Side-chain replacements in a nanobody against ThiS

The target is the sulfur carrier protein ThiS from Pseudomonas.

Target sequence: MIELHINGEAHRLPQPCTLGELLQRLDLQQRRVAAELNGWVIPRSQHGACVLADGDRLELVHAIGGG

Starting nanobody, numbered sequentially along the chain: QVQLVESGGGLVQAGGSLRLSCAVSGRISSRLLVGWFRQAPGKEREFVAGILWRYGVTYVADSAKGRFTISRDNAKNSVYLQMDSLKPEDTALYYCAATDRGSGNDDLREENFDYWGQGTQVTVSS

Backbone model:
Amino acid sequence: MIELHINGEAHRLPQPCTLGELLQRLDLQQRRVAAELNGWVIPRSQHGACVLADGDRLELVHAIGGG
Amino acid sequence: QVQLVESGGGLVQAGGSLRLSCAVSGRISSRLLVGWFRQAPGKEREFVAGILWRYGVTYVADSAKGRFTISRDNAKNSVYLQMDSLKPEDTALYYCAATDRGSGNDDLREENFDYWGQGTQVTVSS
Repeated sequence: MIELHINGEAHRLPQPCTLGELLQRLDLQQRRVAAELNGWVIPRSQHGACVLADGDRLELVHAIGGG
Repeated sequence: QVQLVESGGGLVQAGGSLRLSCAVSGRISSRLLVGWFRQAPGKEREFVAGILWRYGVTYVADSAKGRFTISRDNAKNSVYLQMDSLKPEDTALYYCAATDRGSGNDDLREENFDYWGQGTQVTVSS
């Protein structure tokens, strides 16, 4: 059981997952999303190897806006 | 407090390789990024490469991509910079540096790094 803060909201997961897996669960895998983990922007190519931990703070922002 | 001690600098011929080491001690947080800057004579100190201590996520400056690799050895609490295909323009004083001040508008500039080693000289001869 781990707890993440995503865009200021608490989320509880039964098991650790990678940033890539989290984005898939949030239906964001197909979108260009900038992810900032504990204040550090995580390169898109490394999302699949970045294992999230209890207490991590994640900010997700669309890299490509609707316009 | 984080303490950083560099080693591995020296003289090498163009096209050669060198591995720099940075021993990291003190309080290591989940937010810590450890990296390398370099400063050639008469130039500003520039970022070379960095690694997030907990996650292993790496950042490499454009000038170093494809030639330099940053890594971490958990057993030795050390960060390494493997420098391959060295050129005379890589000649500089190389500093290990660290920060735990992640922010949404951070870039990898020397002003954002709070902990610094004393530097190790790398000289690449033609």

All structures, and the effects of all sequence changes, are computed predictions rather than measurements.

1. The L33F+L52I+G104S+F113Y candidate looks, in prediction, like a step backward from the starting design, the first incumbent. Binder Phe33 and Ile52 rest against target Trp40 as the leucines did, and position 113 stays outside the interface. However, binder position 104 loses its backbone hydrogen bond to target Glu36, while binder Arg31 and Thr99 lose interactions with Trp40, which may explain the decline.

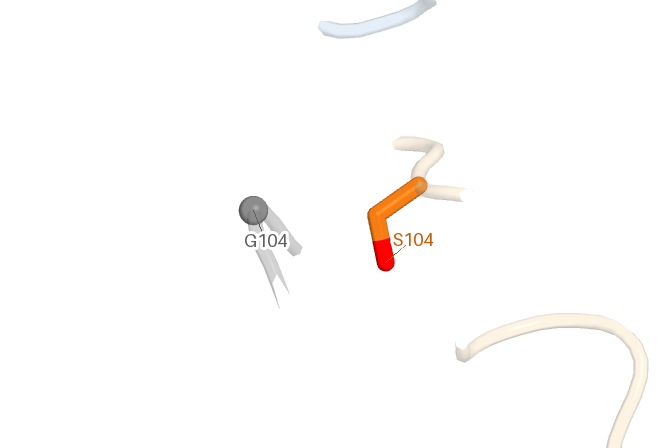
G104S, with the old binder laid onto the new pose and no target residue near enough to draw; close-ups show old side chains gray, new ones orange and target residues blue. Each close-up shows one of several predicted models, with close polar atoms joined by dashes; the discussion ignores those that don't recur across predictions.

2. Under V57S+G104R, predicted affinity falls sharply, and no reliable complex is modelled. Binder Val57 in CDR2 lies against target Ile42 and Cys50, a nonpolar patch that a small, polar serine would cover poorly. The arginine introduced in CDR3 could also be responsible.

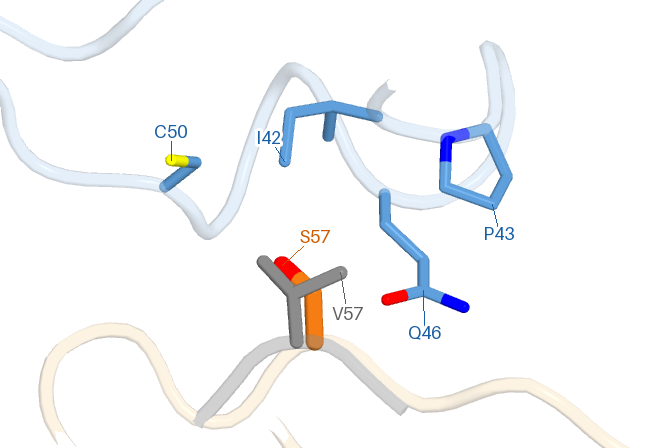
V57S with target Ile42, Pro43, Gln46 and Cys50.

3. Introducing L33V+G56H+Y59A+S103Y greatly decreases predicted affinity and leaves the binding mode uncertain. In the incumbent, Tyr59 hydrogen-bonds to the backbone of target Val41 and lies against Pro43. Alanine can replace neither the hydroxyl nor the ring, and valine shortens the side chain facing target Trp40.

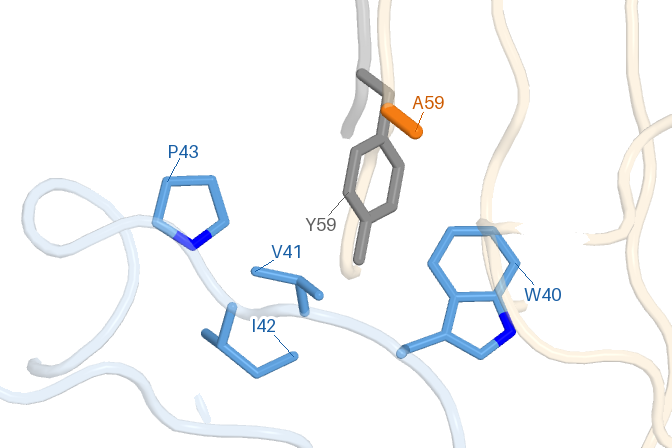
Y59A with target Trp40, Val41, Ile42 and Pro43.

4. R31K+R54K+G56I+Y59L is likely a major setback, again without a dependable pose. Binder Arg31 in CDR1 hydrogen-bonds to target Asn38 and Trp40, and lysine keeps its charge but not its shape. Leucine also removes the ring and hydroxyl of binder Tyr59, though no single replacement can be blamed.

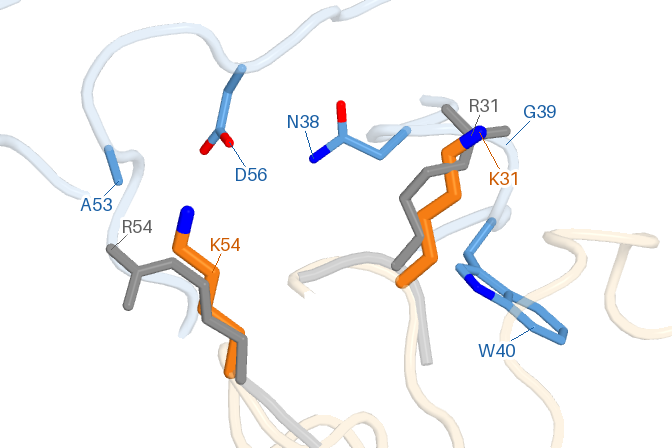
R31K+R54K with target Asn38, Gly39, Trp40, Ala53 and Asp56.

5. With L52F+T58N+Y59E installed, the binder is expected to be far inferior, and its placement is unresolved. The incumbent's Thr58 bonds to target Gln46 through its backbone, which asparagine could in principle also do. More plausible causes are crowding of target Trp40 by binder Phe52, or a carboxylate where tyrosine met a target backbone and proline.

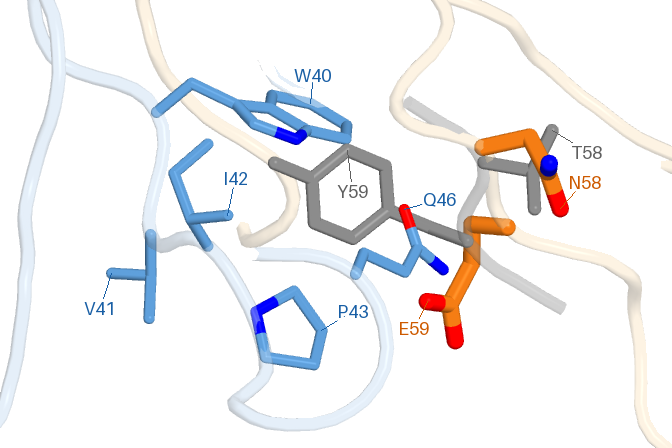
Y59E+T58N with target Trp40, Val41, Ile42, Pro43 and Gln46.

6. The G56L+Y59R candidate looks like a large step backward, with no convincing complex predicted. Arginine can donate hydrogen bonds, but may be a poor substitute for an aromatic ring against target Pro43. Every candidate lacking binder Tyr59 has so far fared badly, always with other replacements present.

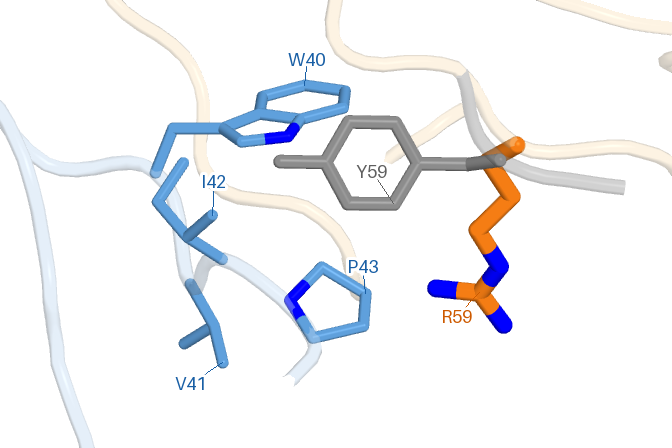
Y59R with target Trp40, Val41, Ile42 and Pro43.

7. Under Y55H+T58Y, predicted affinity goes up, and this candidate becomes the incumbent. Binder His55 keeps the packing against target Leu37 and Cys50 and the hydrogen bond to Asp56, while giving up the bond to Asn38. Binder Tyr58 retains the backbone bond to target Gln46 and now also packs against that helical residue. Binder Arg54 gains a bond to the backbone of target Asp54. The added coverage of Gln46 is a plausible contributor.

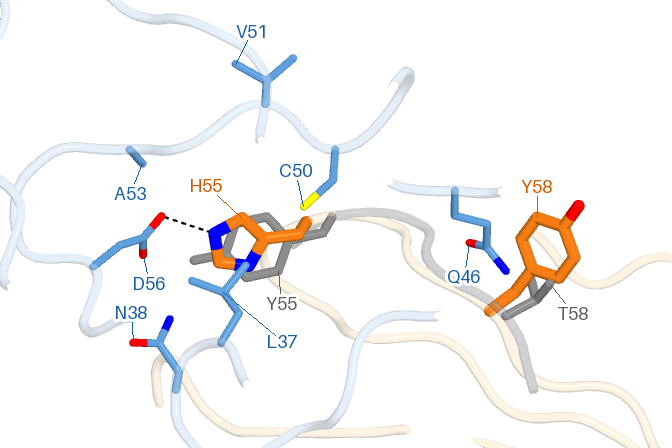
Y55H+T58Y with target Leu37, Asn38, Gln46, Cys50, Val51, Ala53 and Asp56.

8. Introducing S30R+G56V+G102D+S103R decreases predicted affinity. Binder Arg30 reaches the backbone of target Asp54, but position 103 loses its main-chain hydrogen bond with target Gly39, and binder Arg54 loses its salt bridge to target Asp56. Binder Val56 and Asp102 only graze the surface, so the losses appear to outweigh the gain.

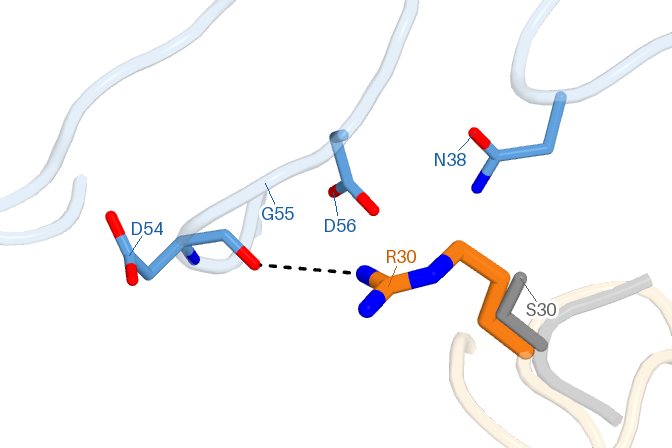
S30R with target Asn38, Asp54, Gly55 and Asp56.

9. Y58F+Y59W+G102Y is likely a setback. Binder Phe58 meets target Gln46 as tyrosine did, and Trp59 trades the bond to target Val41 for packing against Trp40. Binder Tyr102 hydrogen-bonds to target Glu36 and leans on Gly39, but neighbouring Ser103 loses its backbone bond to that glycine, suggesting that CDR3 is disturbed.

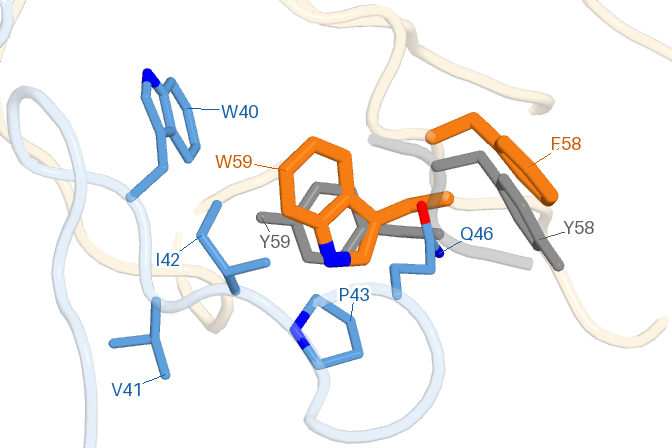
Y59W+Y58F with target Trp40, Val41, Ile42, Pro43 and Gln46.

10. With Y59D+T99N+S103R installed, the binder is predicted to be far inferior. Binder Asp59 and Asn99 make no lasting contact with the target, and Arg103 lacks the backbone bond to target Gly39. Short polar side chains appear unable to cover the target surface around Trp40 and Pro43, and new CDR2 contacts elsewhere do not compensate.

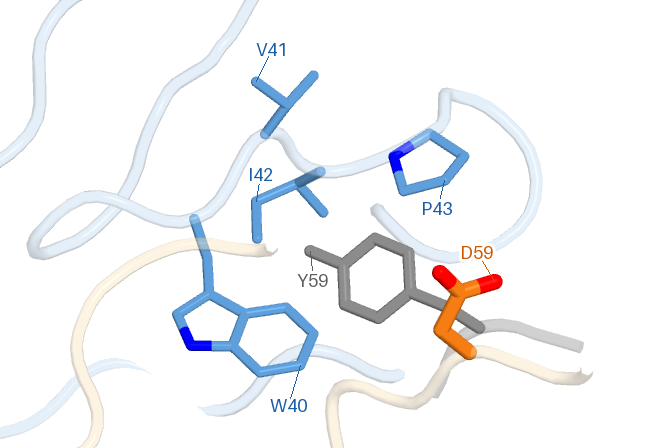
Y59D with target Trp40, Val41, Ile42 and Pro43.

11. The L33F+G56L+S103N candidate looks about equal to the incumbent in prediction and is not retained. Binder Phe33 stays against target Trp40, Leu56 only brushes target Gln46, and Asn103 loses the bond to target Gly39. Binder Arg54 exchanges its polar bonds for packing on target Ala53. That G56L is tolerated here points toward Y59R as the problem in candidate 6.

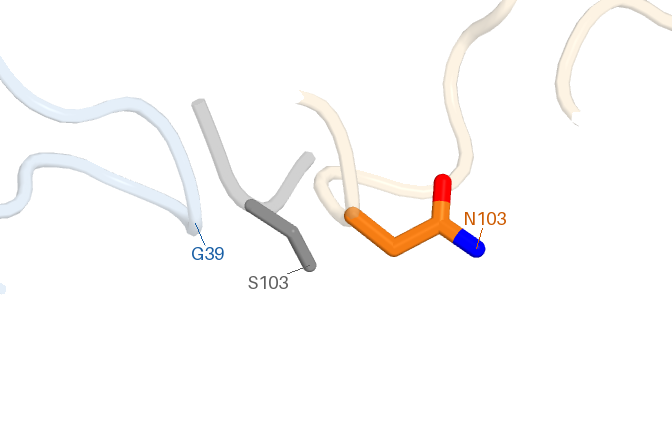
S103N with target Gly39, the old binder laid onto the new pose.

12. Under L33I+G104L, predicted affinity drops steeply. Binder Ile33 still touches target Trp40, Leu104 only skims target Gly39, and binder Arg54 loses its salt bridge to target Asp56. These modest changes do not explain so large a fall.

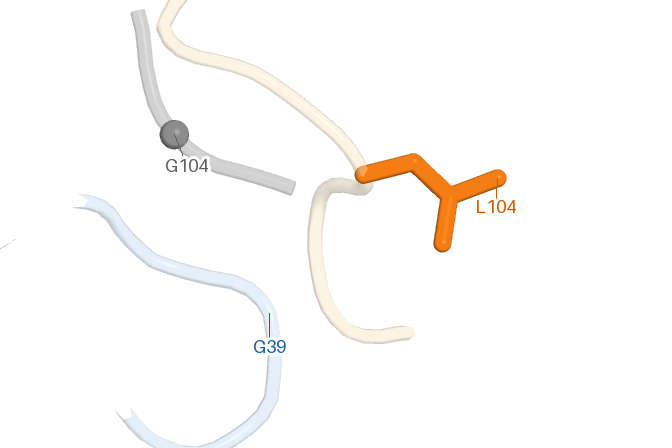
G104L with target Gly39, the old binder laid onto the new pose.

13. Introducing L33F+R54Y+Y59W+G104S increases predicted affinity, and all four replacements are carried forward. Binder Tyr54 replaces arginine's polar bonds with packing on target Val51 and Ala53. Binder Trp59 spans target Trp40, Ile42 and Pro43, with Phe33 also against Trp40. Binder His55 and Asn105 gain bonds to the backbones of target Val51 and Val41, respectively, although binder Arg31, Thr99 and Ser103 lose interactions. Broader nonpolar coverage may explain the gain, but L33F, Y59W and G104S have each appeared in losing candidates, so context seems to matter.

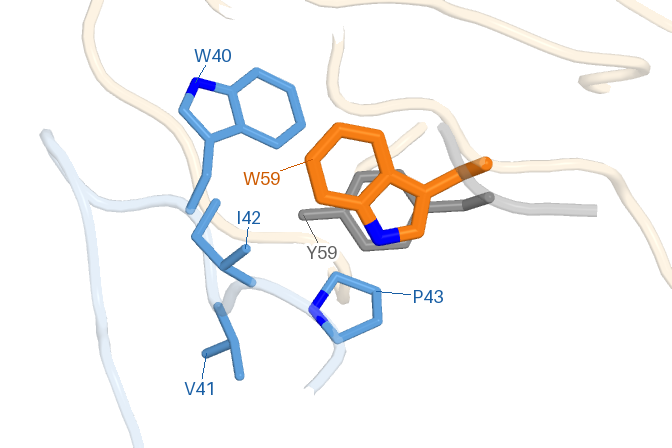
Y59W with target Trp40, Val41, Ile42 and Pro43.

14. F33V+G102E is likely a severe setback. Binder Val33 still reaches target Trp40 and Glu102 settles against target Asn38, but binder Trp59 leaves target Ile42 and Asn105 loses its bond to target Val41. Together with candidates 3 and 12, this suggests that a beta-branched side chain suits binder position 33 poorly.

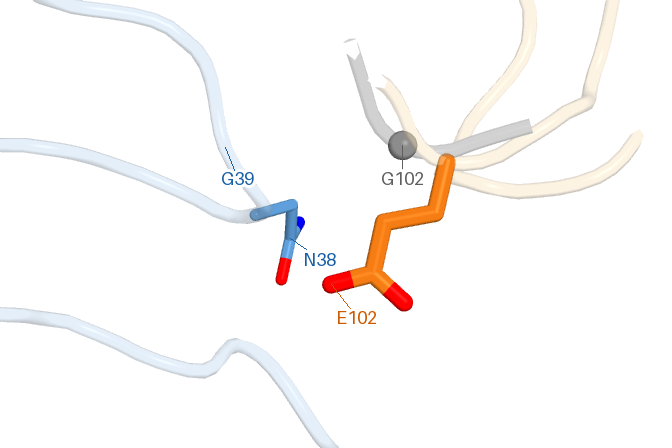
G102E with target Asn38 and Gly39.

15. With Y58F+S104I installed, the binder is expected to be about equivalent, and the incumbent stands. Binder Phe58 preserves both the packing and the backbone bond at target Gln46, so the tyrosine hydroxyl seems dispensable. Binder Ile104 has no persistent contact, and Asn105 loses its bond to target Val41 at little apparent cost.

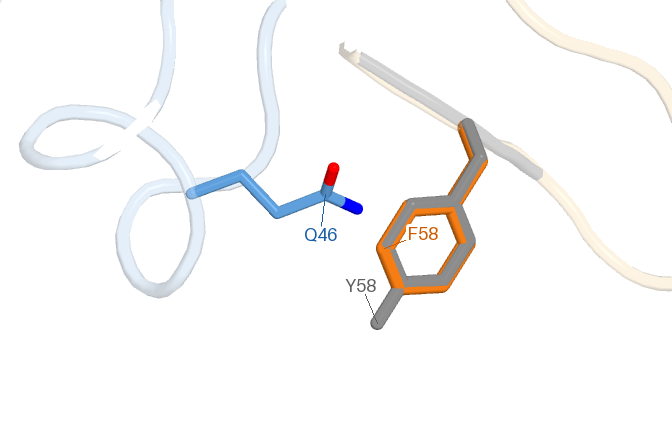
Y58F with target Gln46.

16. The R31K+W53L+S103G candidate looks like a predicted improvement and becomes the incumbent. Binder Gly103 gives up serine's packing on target Trp40 and forms a main-chain hydrogen bond with target Asn38, perhaps helped by glycine's flexibility. Binder Lys31 loses arginine's bonds to target Asn38 and Gly55, but also its close approach to the like-charged target Arg57. Binder position 53 has no stable contact before or after. Either the new bond or reduced repulsion could underlie the gain.

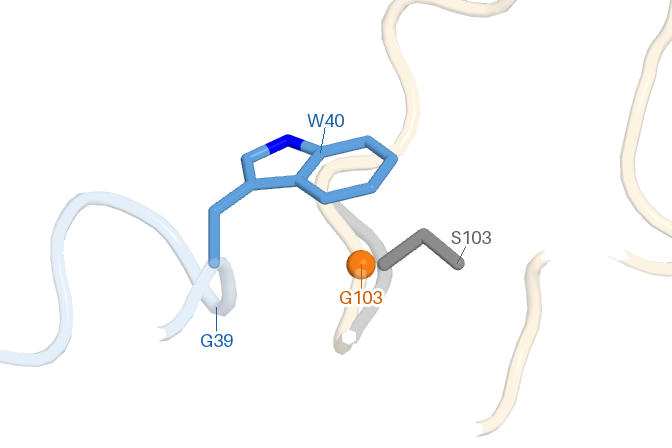
S103G with target Gly39 and Trp40.

17. Under S30I+F33H+G102R, predicted affinity goes down. Binder Ile30 packs against target Ala53 and Arg102 forms a salt bridge with target Glu36, yet binder Trp59 loses target Ile42. Binder His33 still meets target Trp40, though its smaller, more polar ring may be a poorer partner than phenylalanine.

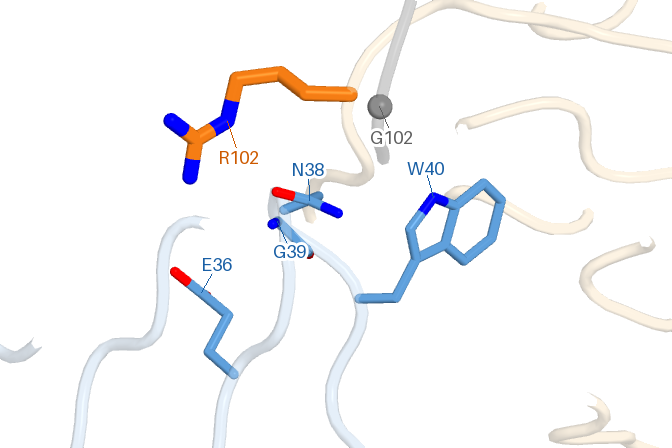
G102R with target Glu36, Asn38, Gly39 and Trp40.

18. Introducing Y54L+G56F+Y58T+G102E decreases predicted affinity. Binder Leu54 only grazes the target Val51 and Ala53 patch that tyrosine covered, Thr58 keeps just the backbone bond to target Gln46, and Trp59 again loses target Ile42. New packing of binder Phe56 on target Val51 and a salt bridge from binder Glu102 to target Arg57 apparently cannot offset these losses.

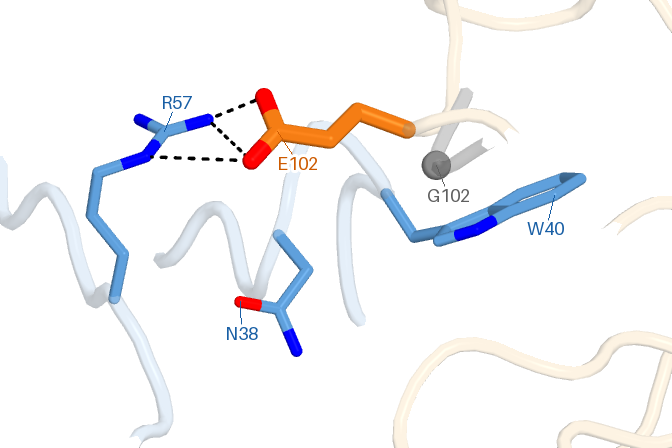
G102E with target Asn38, Trp40 and Arg57.

The best design overall is candidate 16, which has a confidently modelled interface and is predicted to bind far better than the starting nanobody. It carries R31K+L33F+W53L+R54Y+Y55H+T58Y+Y59W+S103G+G104S.

Final sequence: QVQLVESGGGLVQAGGSLRLSCAVSGRISSKLFVGWFRQAPGKEREFVAGILLYHGVYWVADSAKGRFTISRDNAKNSVYLQMDSLKPEDTALYYCAATDRGGSNDDLREENFDYWGQGTQVTVSS

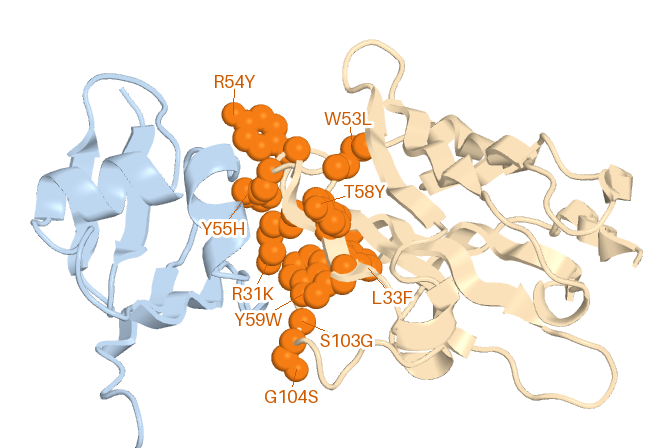
The final complex, with the target pale blue, the binder pale orange and side chains that differ from the start shown as orange spheres.

The predictions favor a binder that surrounds target Trp40 with nonpolar side chains, here Phe33, Leu52, Trp59 and Leu108, and extends CDR2 across the neighbouring loops. Binder position 59 appears to need a large aromatic against target Pro43, with Val57 covering target Ile42 and Cys50. Tyrosine at binder position 54 suits target Val51 and Ala53, and either tyrosine or phenylalanine at 58 suits target Gln46. Binder His55 combines packing on target Leu37 with hydrogen bonds to Val51 and Asp56, while Gly103 pairs with the backbone of target Asn38.

The predictions disfavor non-aromatic residues at binder position 59, valine or isoleucine at 33, and replacement of Gly102, even when that adds a salt bridge. Since every candidate combines several replacements, these preferences are inferences from recurring patterns rather than isolated effects.